The target is a bacterial serine acetyltransferase: MGFDAMTLYRMAHGLKKRGVPLLPAVLRKAIYYLHSSYIPEDAELGEGTQLGYGGIGVVIHRAAKVGRHVLISQQVTIGGRSGLEGAPVIGDYVRIGAGAKVLGNIHVGDFAVIGANAVVVKDVPSGAVVAGVPAKLIRQDADPLTTYQREMGLLPTRAPPKLTQVPRSSAQASSR

The starting design is a 66-residue minibinder: MNVDDYFDEREFRELASGALDARAENAPTGSDDEVLDAMIARLEEVMARIAARRRRTGRPVPAGLQ

A model of the two together, with the target as the first chain:
Amino acid sequence: MGFDAMTLYRMAHGLKKRGVPLLPAVLRKAIYYLHSSYIPEDAELGEGTQLGYGGIGVVIHRAAKVGRHVLISQQVTIGGRSGLEGAPVIGDYVRIGAGAKVLGNIHVGDFAVIGANAVVVKDVPSGAVVAGVPAKLIRQDADPLTTYQREMGLLPTRAPPKLTQVPRSSAQASSR
Amino acid sequence: MNVDDYFDEREFRELASGALDARAENAPTGSDDEVLDAMIARLEEVMARIAARRRRTGRPVPAGLQ
Repeated sequence: MGFDAMTLYRMAHGLKKRGVPLLPAVLRKAIYYLHSSYIPEDAELGEGTQLGYGGIGVVIHRAAKVGRHVLISQQVTIGGRSGLEGAPVIGDYVRIGAGAKVLGNIHVGDFAVIGANAVVVKDVPSGAVVAGVPAKLIRQDADPLTTYQREMGLLPTRAPPKLTQVPRSSAQASSR
Repeated sequence: MNVDDYFDEREFRELASGALDARAENAPTGSDDEVLDAMIARLEEVMARIAARRRRTGRPVPAGLQ
């Protein structure tokens, strides 16, 4: 039995694609009242994408595009920016930490990790870990697919350590 | 679309619960399309009931509910 926000969204989105009037808006409002979240039927949320803690406090722009197998934690905003057209385009296998704000016509690459409460207003490369206000690169994973597979138990978890974090001042001035 | 432009709170609750009930009744055994078809059918029944009630009580019936 699924009264969870993602299940209601999938129903609303499917009904919208069929051209059914009214009912998608009814379900969008039900999501708001049942889960304290705004997840409009127009947004594109890919297969396997999940909401942490039932999506409490999540707000998603109607034009947002979110890929497959994304984790959207509670109180995340995926929104536009005042005075700018467009909404975020988020890739596959992205993890978005609790309370993060992803704003504007930006691209977040596959496998990116956005730290809790980060404010992301610029593109995020694939495999990058960003955090802070405004968000800055913390590290770059050179092989994010292997890291993802290891985390999911598809590969051995004891791979040699990778130093994928942005080096401190003695090695490089920038991780880009 | 804003649902509040068309329906009061009681009517919204009837529409929402109808859709959720139809999903719950059909999801265990139905395909996704069958579940959506059942939800659509239930909502048509609820809308017809709302329209009939409005006619009995003298309230305007919104365009598209006839």

The site is a largely helical stretch near the target's N-terminus, where nonpolar residues such as Met11, Leu15, Leu23 and Val26 lie alongside the basic Arg18 and Lys29. The binder covers it with an N-terminal loop and two helices. All structures and effects described here are computed, not measured. Each candidate carries substitutions in the template, meaning the best binder so far, and is compared with it.

Q: What does Arg23→Glu, in the first helix, do?

A: Predicted binding is far weaker. Arg23 rests against the target's Met11, whereas the glutamate candidate cannot be placed reliably. A shorter, acidic side chain probably makes a poorer cover for methionine.

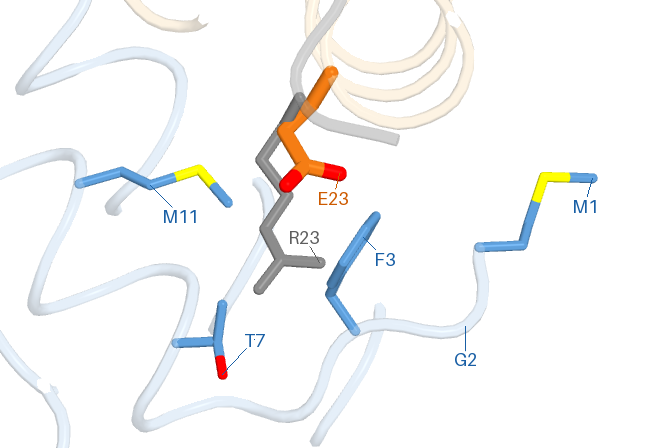
Arg23→Glu near target Phe3, Thr7 and Met11, with the old side chain gray, the new one orange and target residues blue. Here and below, any dashes link polar atoms that lie close in one sampled model; some don't hold up in repeat predictions, and the text doesn't count them.

Q: How does Asp37→Ile + Ile40→Val, in the second helix, fare?

A: The modelled interface deteriorates sharply, and the pose becomes uncertain. Asp37 forms a salt bridge with target Arg18, and Ile40 contacts target Leu15 and Val20. The lost charge, the shorter side chain or both could be responsible.

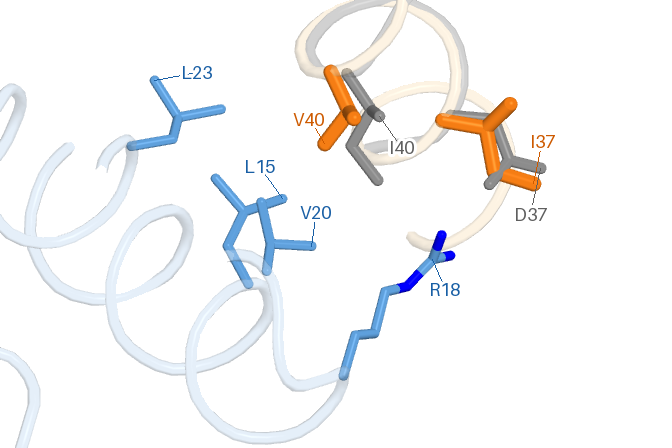
Asp37→Ile + Ile40→Val laid onto the template's pose, with target Leu15, Arg18 and Val20.

Q: What about Tyr6→Ser, in the N-terminal loop?

A: It is expected to hurt greatly, and no dependable pose emerges. Tyr6 only grazes target Leu22, so the contacts do not explain a loss this large.

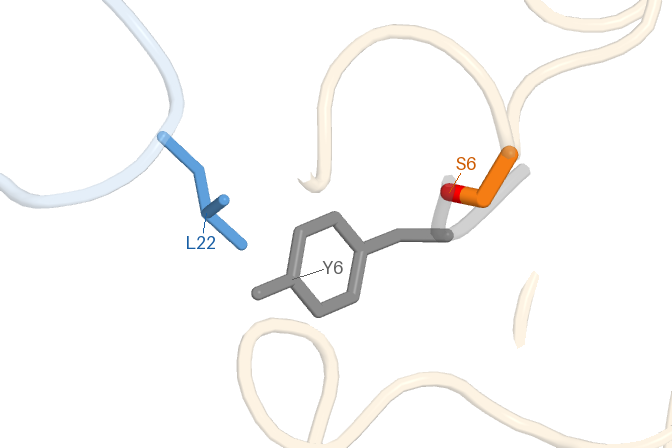
Tyr6→Ser beside target Leu22.

Q: What follows from Leu36→Trp, in the second helix?

A: Predicted binding is greatly reduced. Leu36 nestles among target Met11, Gly14, Leu15 and Arg18. The candidate has no trustworthy placement, plausibly because an indole ring is too large for that hollow.

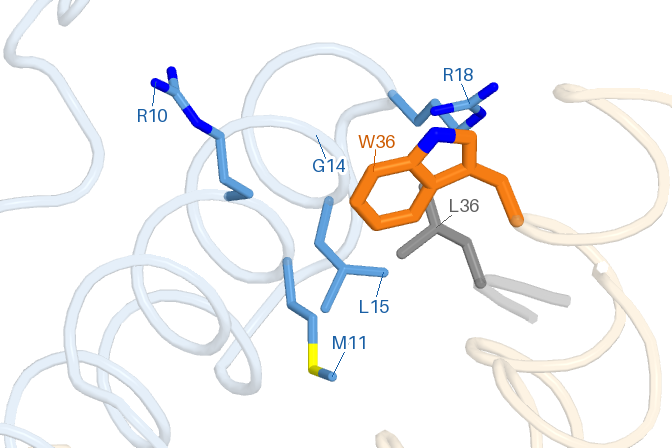
Leu36→Trp among target Met11, Gly14, Leu15 and Arg18.

Q: And Ala19→Glu, in the first helix?

A: This is expected to reduce affinity substantially. Ala19 lightly brushes target Leu23 and Leu27. Glutamate's position is uncertain, but burying a charge beside these leucines would likely be costly.

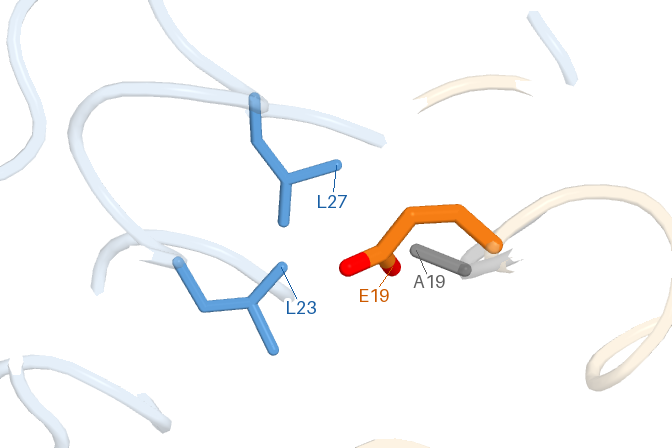
Ala19→Glu laid onto the template's pose, with target Leu23 and Leu27.

Q: How does Tyr6→Ser + Ala24→Ile, spanning the loop and first helix, compare?

A: Predicted binding is much weaker, with no reliable pose. In the template, Tyr6 skims target Leu22 and Ala24 has no consistent partner. Ser6 alone already gives a large loss, so we learn only that Ile24 does not rescue it.

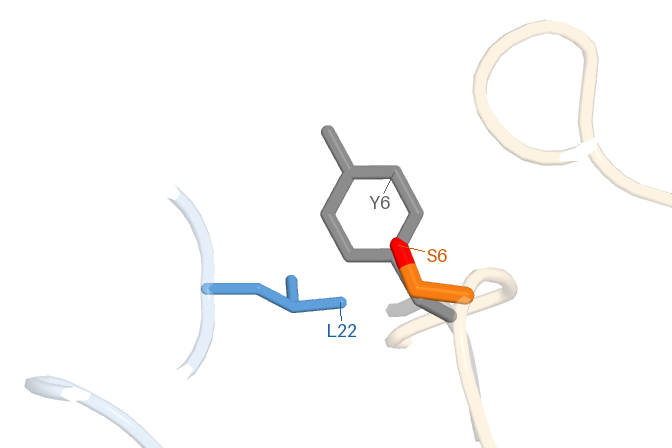
Tyr6→Ser laid onto the template's pose, beside target Leu22.

Q: What happens with Met39→Ile, in the second helix?

A: The modelled interface deteriorates. Met39 lies against target Met11, while the candidate's arrangement is unclear. Branched isoleucine may fit this surface less easily than flexible methionine.

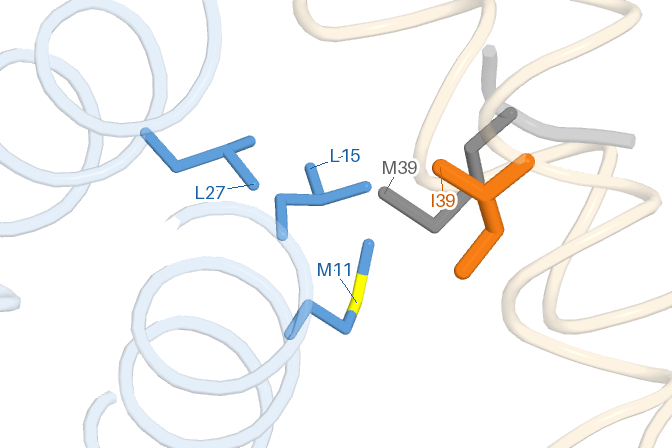
Met39→Ile near target Met11, Leu15 and Leu27.

Q: What of Phe12→Asn + Leu20→Met, both in the first helix?

A: The pair is expected to hurt badly, and leaves the pose unresolved. Phe12 spreads over target Val26, Lys29, Ala30 and Tyr33, and Leu20 meets target Phe3. Small, polar asparagine seems a poor replacement for the ring, although neither substitution is tested alone.

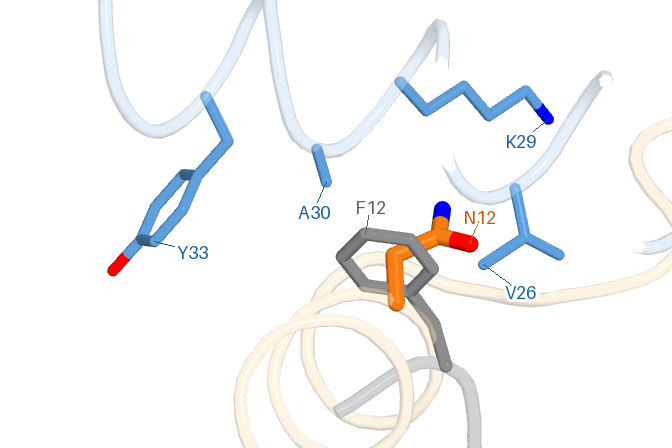
Phe12→Asn with target Val26, Lys29, Ala30 and Tyr33.

Q: Where does Met1→Phe + Asp4→Ser, in the N-terminal loop, lead?

A: Predicted binding is reduced. Met1 touches target Leu22 and Ala25 and makes a backbone hydrogen bond to Arg28, while Asp4 pairs with target Lys29. Serine cannot keep that salt bridge, but with paired substitutions and a doubtful pose, the cause stays open.

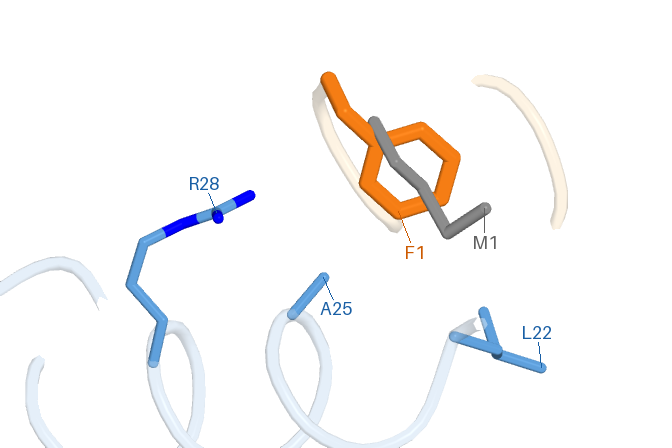
Met1→Phe near target Leu22, Ala25 and Arg28.

Q: How does the second helix take Met39→Trp?

A: The modelled interface deteriorates severely. Methionine's contact with target Met11 gives way to an uncertain pose. Together with the isoleucine result, this suggests that shape matters here beyond being nonpolar.

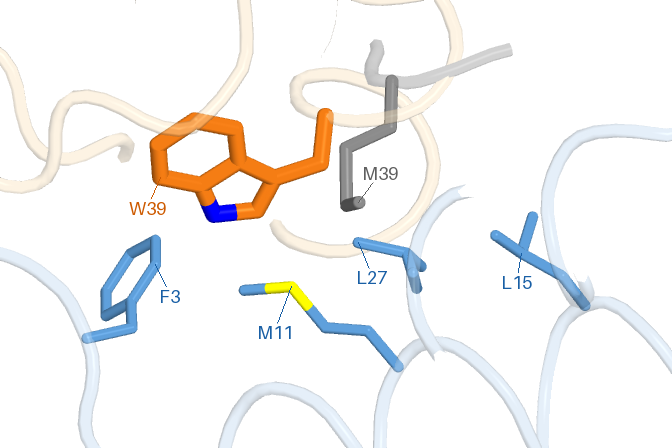
Met39→Trp with target Phe3, Met11, Leu15 and Leu27.

Q: What does Asp32→Phe, in the second helix, do?

A: Predicted binding is far stronger, and this candidate becomes the template. Asp32 has no lasting target contact, whereas Phe32 lies against target Arg10 and Met11. Binder Leu15 also gains target Leu22. Reaching the surface around Met11 plausibly extends the interface.

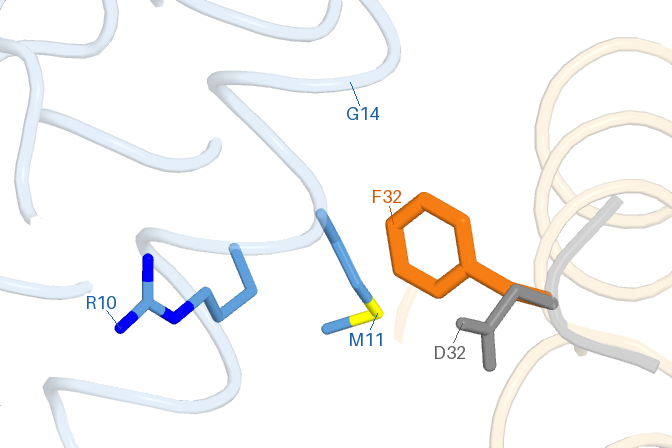
Asp32→Phe beside target Arg10, Met11 and Gly14.

Q: What about Asp4→Tyr, in the N-terminal loop?

A: It is expected to reduce affinity sharply, and the binder can no longer be placed with confidence. Tyrosine cannot reproduce aspartate's salt bridge to target Lys29. The earlier Ser4 candidate also fits the idea that this charge matters.

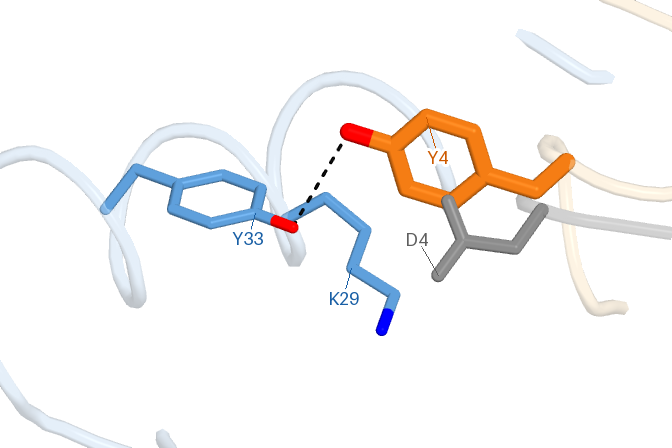
Asp4→Tyr near target Lys29 and Tyr33.

Q: How does Arg23→Leu, in the first helix, fare?

A: The modelled interface improves, so Leu23 joins Phe32 in the template. Arginine contacts target Gly2 and Met11; leucine contacts Phe3 and Met11. Binder Leu20 shifts from target Phe3 to Leu8, Ala24 picks up target Phe3, and Phe32 adds target Gly14. This greasy patch seems to suit leucine best, tolerating arginine's long stem but not glutamate.

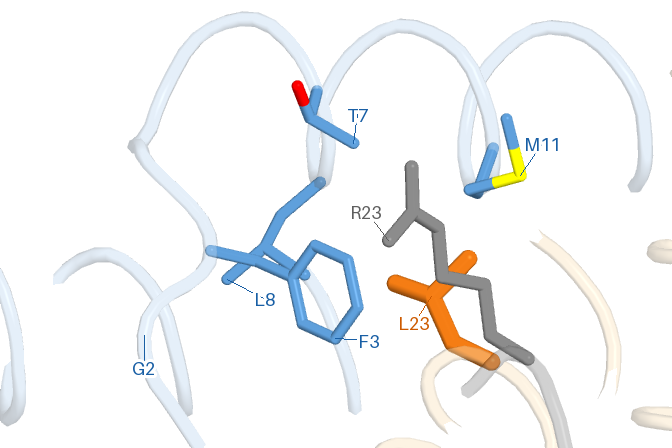
Arg23→Leu with target Gly2, Phe3, Leu8 and Met11.

Q: What happens with Ala19→Leu + Leu43→Gly, one in each helix?

A: Predicted binding is improved, and both are carried forward. Where alanine hardly reaches, Leu19 settles against target Leu23, Val26 and Leu27. Position 43 gives up its packing against target Leu22 and Leu23, keeping only a faint touch on the latter. Binder Val3, Tyr6 and Leu15 gain target Lys29, Leu22 and Leu23 respectively, while binder Phe7 and Met47 lose target Leu22. Filling the nonpolar space at 19 may outweigh the loss at 43, or glycine may allow a better fit; the pair cannot tell us which.

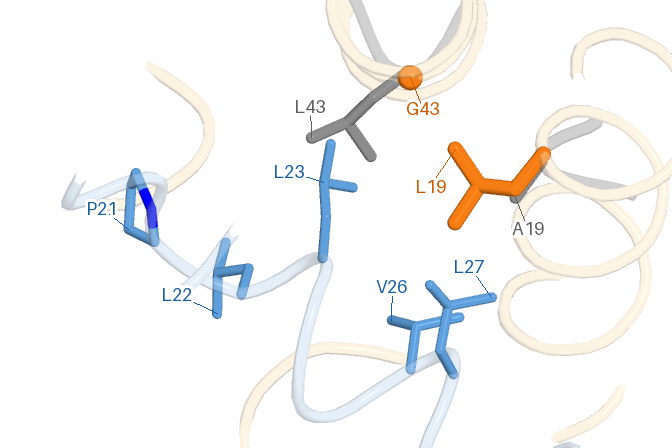
Ala19→Leu + Leu43→Gly with target Leu22, Leu23, Val26 and Leu27.

Q: And Phe32→Glu + Ala63→Glu, in the second helix and the tail?

A: Predicted binding is about the same, so the template stays. Glu32 keeps target Met11 but loses Arg10 and Gly14, and position 63 has no stable contact either way. The ring therefore appears dispensable in this background. Perhaps what counts is reaching Met11, which the shorter aspartate does not.

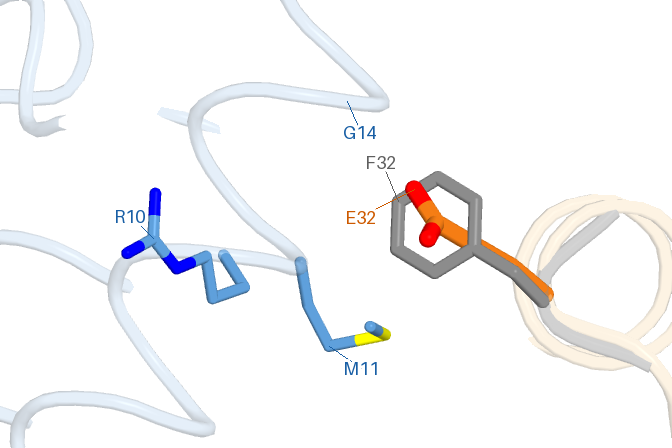
Phe32→Glu beside target Arg10, Met11 and Gly14.

Q: What follows from Met1→Asp + Pro60→Arg, in the loops at either end?

A: The modelled interface is essentially no better or worse, and neither substitution is kept. Asp1 loses target Leu22 and Ala25 but retains the backbone hydrogen bond to Arg28, suggesting that this side chain matters little. Position 60 finds no regular partner before or after, and binder Met47 loses target Leu23.

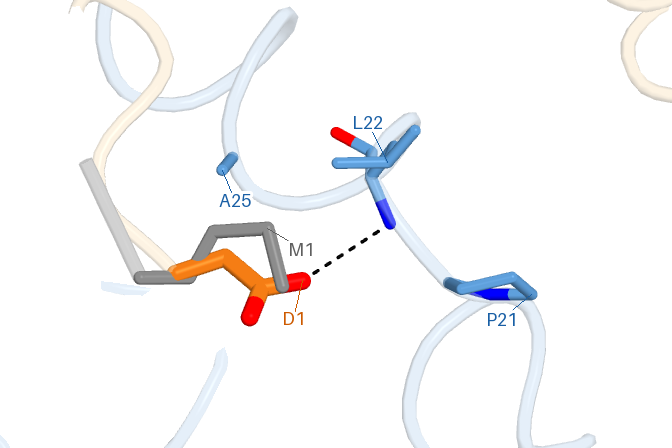
Met1→Asp near target Pro21, Leu22 and Ala25.

The best design overall, with far stronger predicted binding than the start and a confidently modelled interface, carries Ala19→Leu + Arg23→Leu + Asp32→Phe + Leu43→Gly: MNVDDYFDEREFRELASGLLDALAENAPTGSFDEVLDAMIARGEEVMARIAARRRRTGRPVPAGLQ

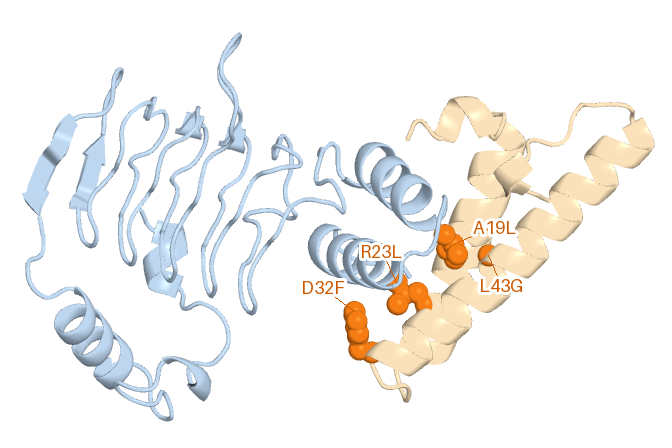
The final complex, with the target pale blue, the binder pale orange and side chains that differ from the start as orange spheres.

The predictions favor a binder that covers this target's nonpolar surface with well-fitted side chains. They prefer leucine at 23 against target Phe3 and Met11, and leucine at 19, tested only with Gly43, against target Leu23, Val26 and Leu27. Position 32 seems to need enough reach to meet target Met11, which phenylalanine and, in the final background, glutamate provide. They also favor keeping binder Leu36, Met39 and Tyr6, with an acidic residue at 4 facing target Lys29. Paired substitutions give less direct support to Phe12, Ile40 and the Asp37 salt bridge to target Arg18, while positions 1, 60 and 63 look tolerant. The choices they disfavor are glutamate at 19 or 23, tryptophan at 36 or 39, isoleucine at 39, serine at 6 and loss of the charge at 4.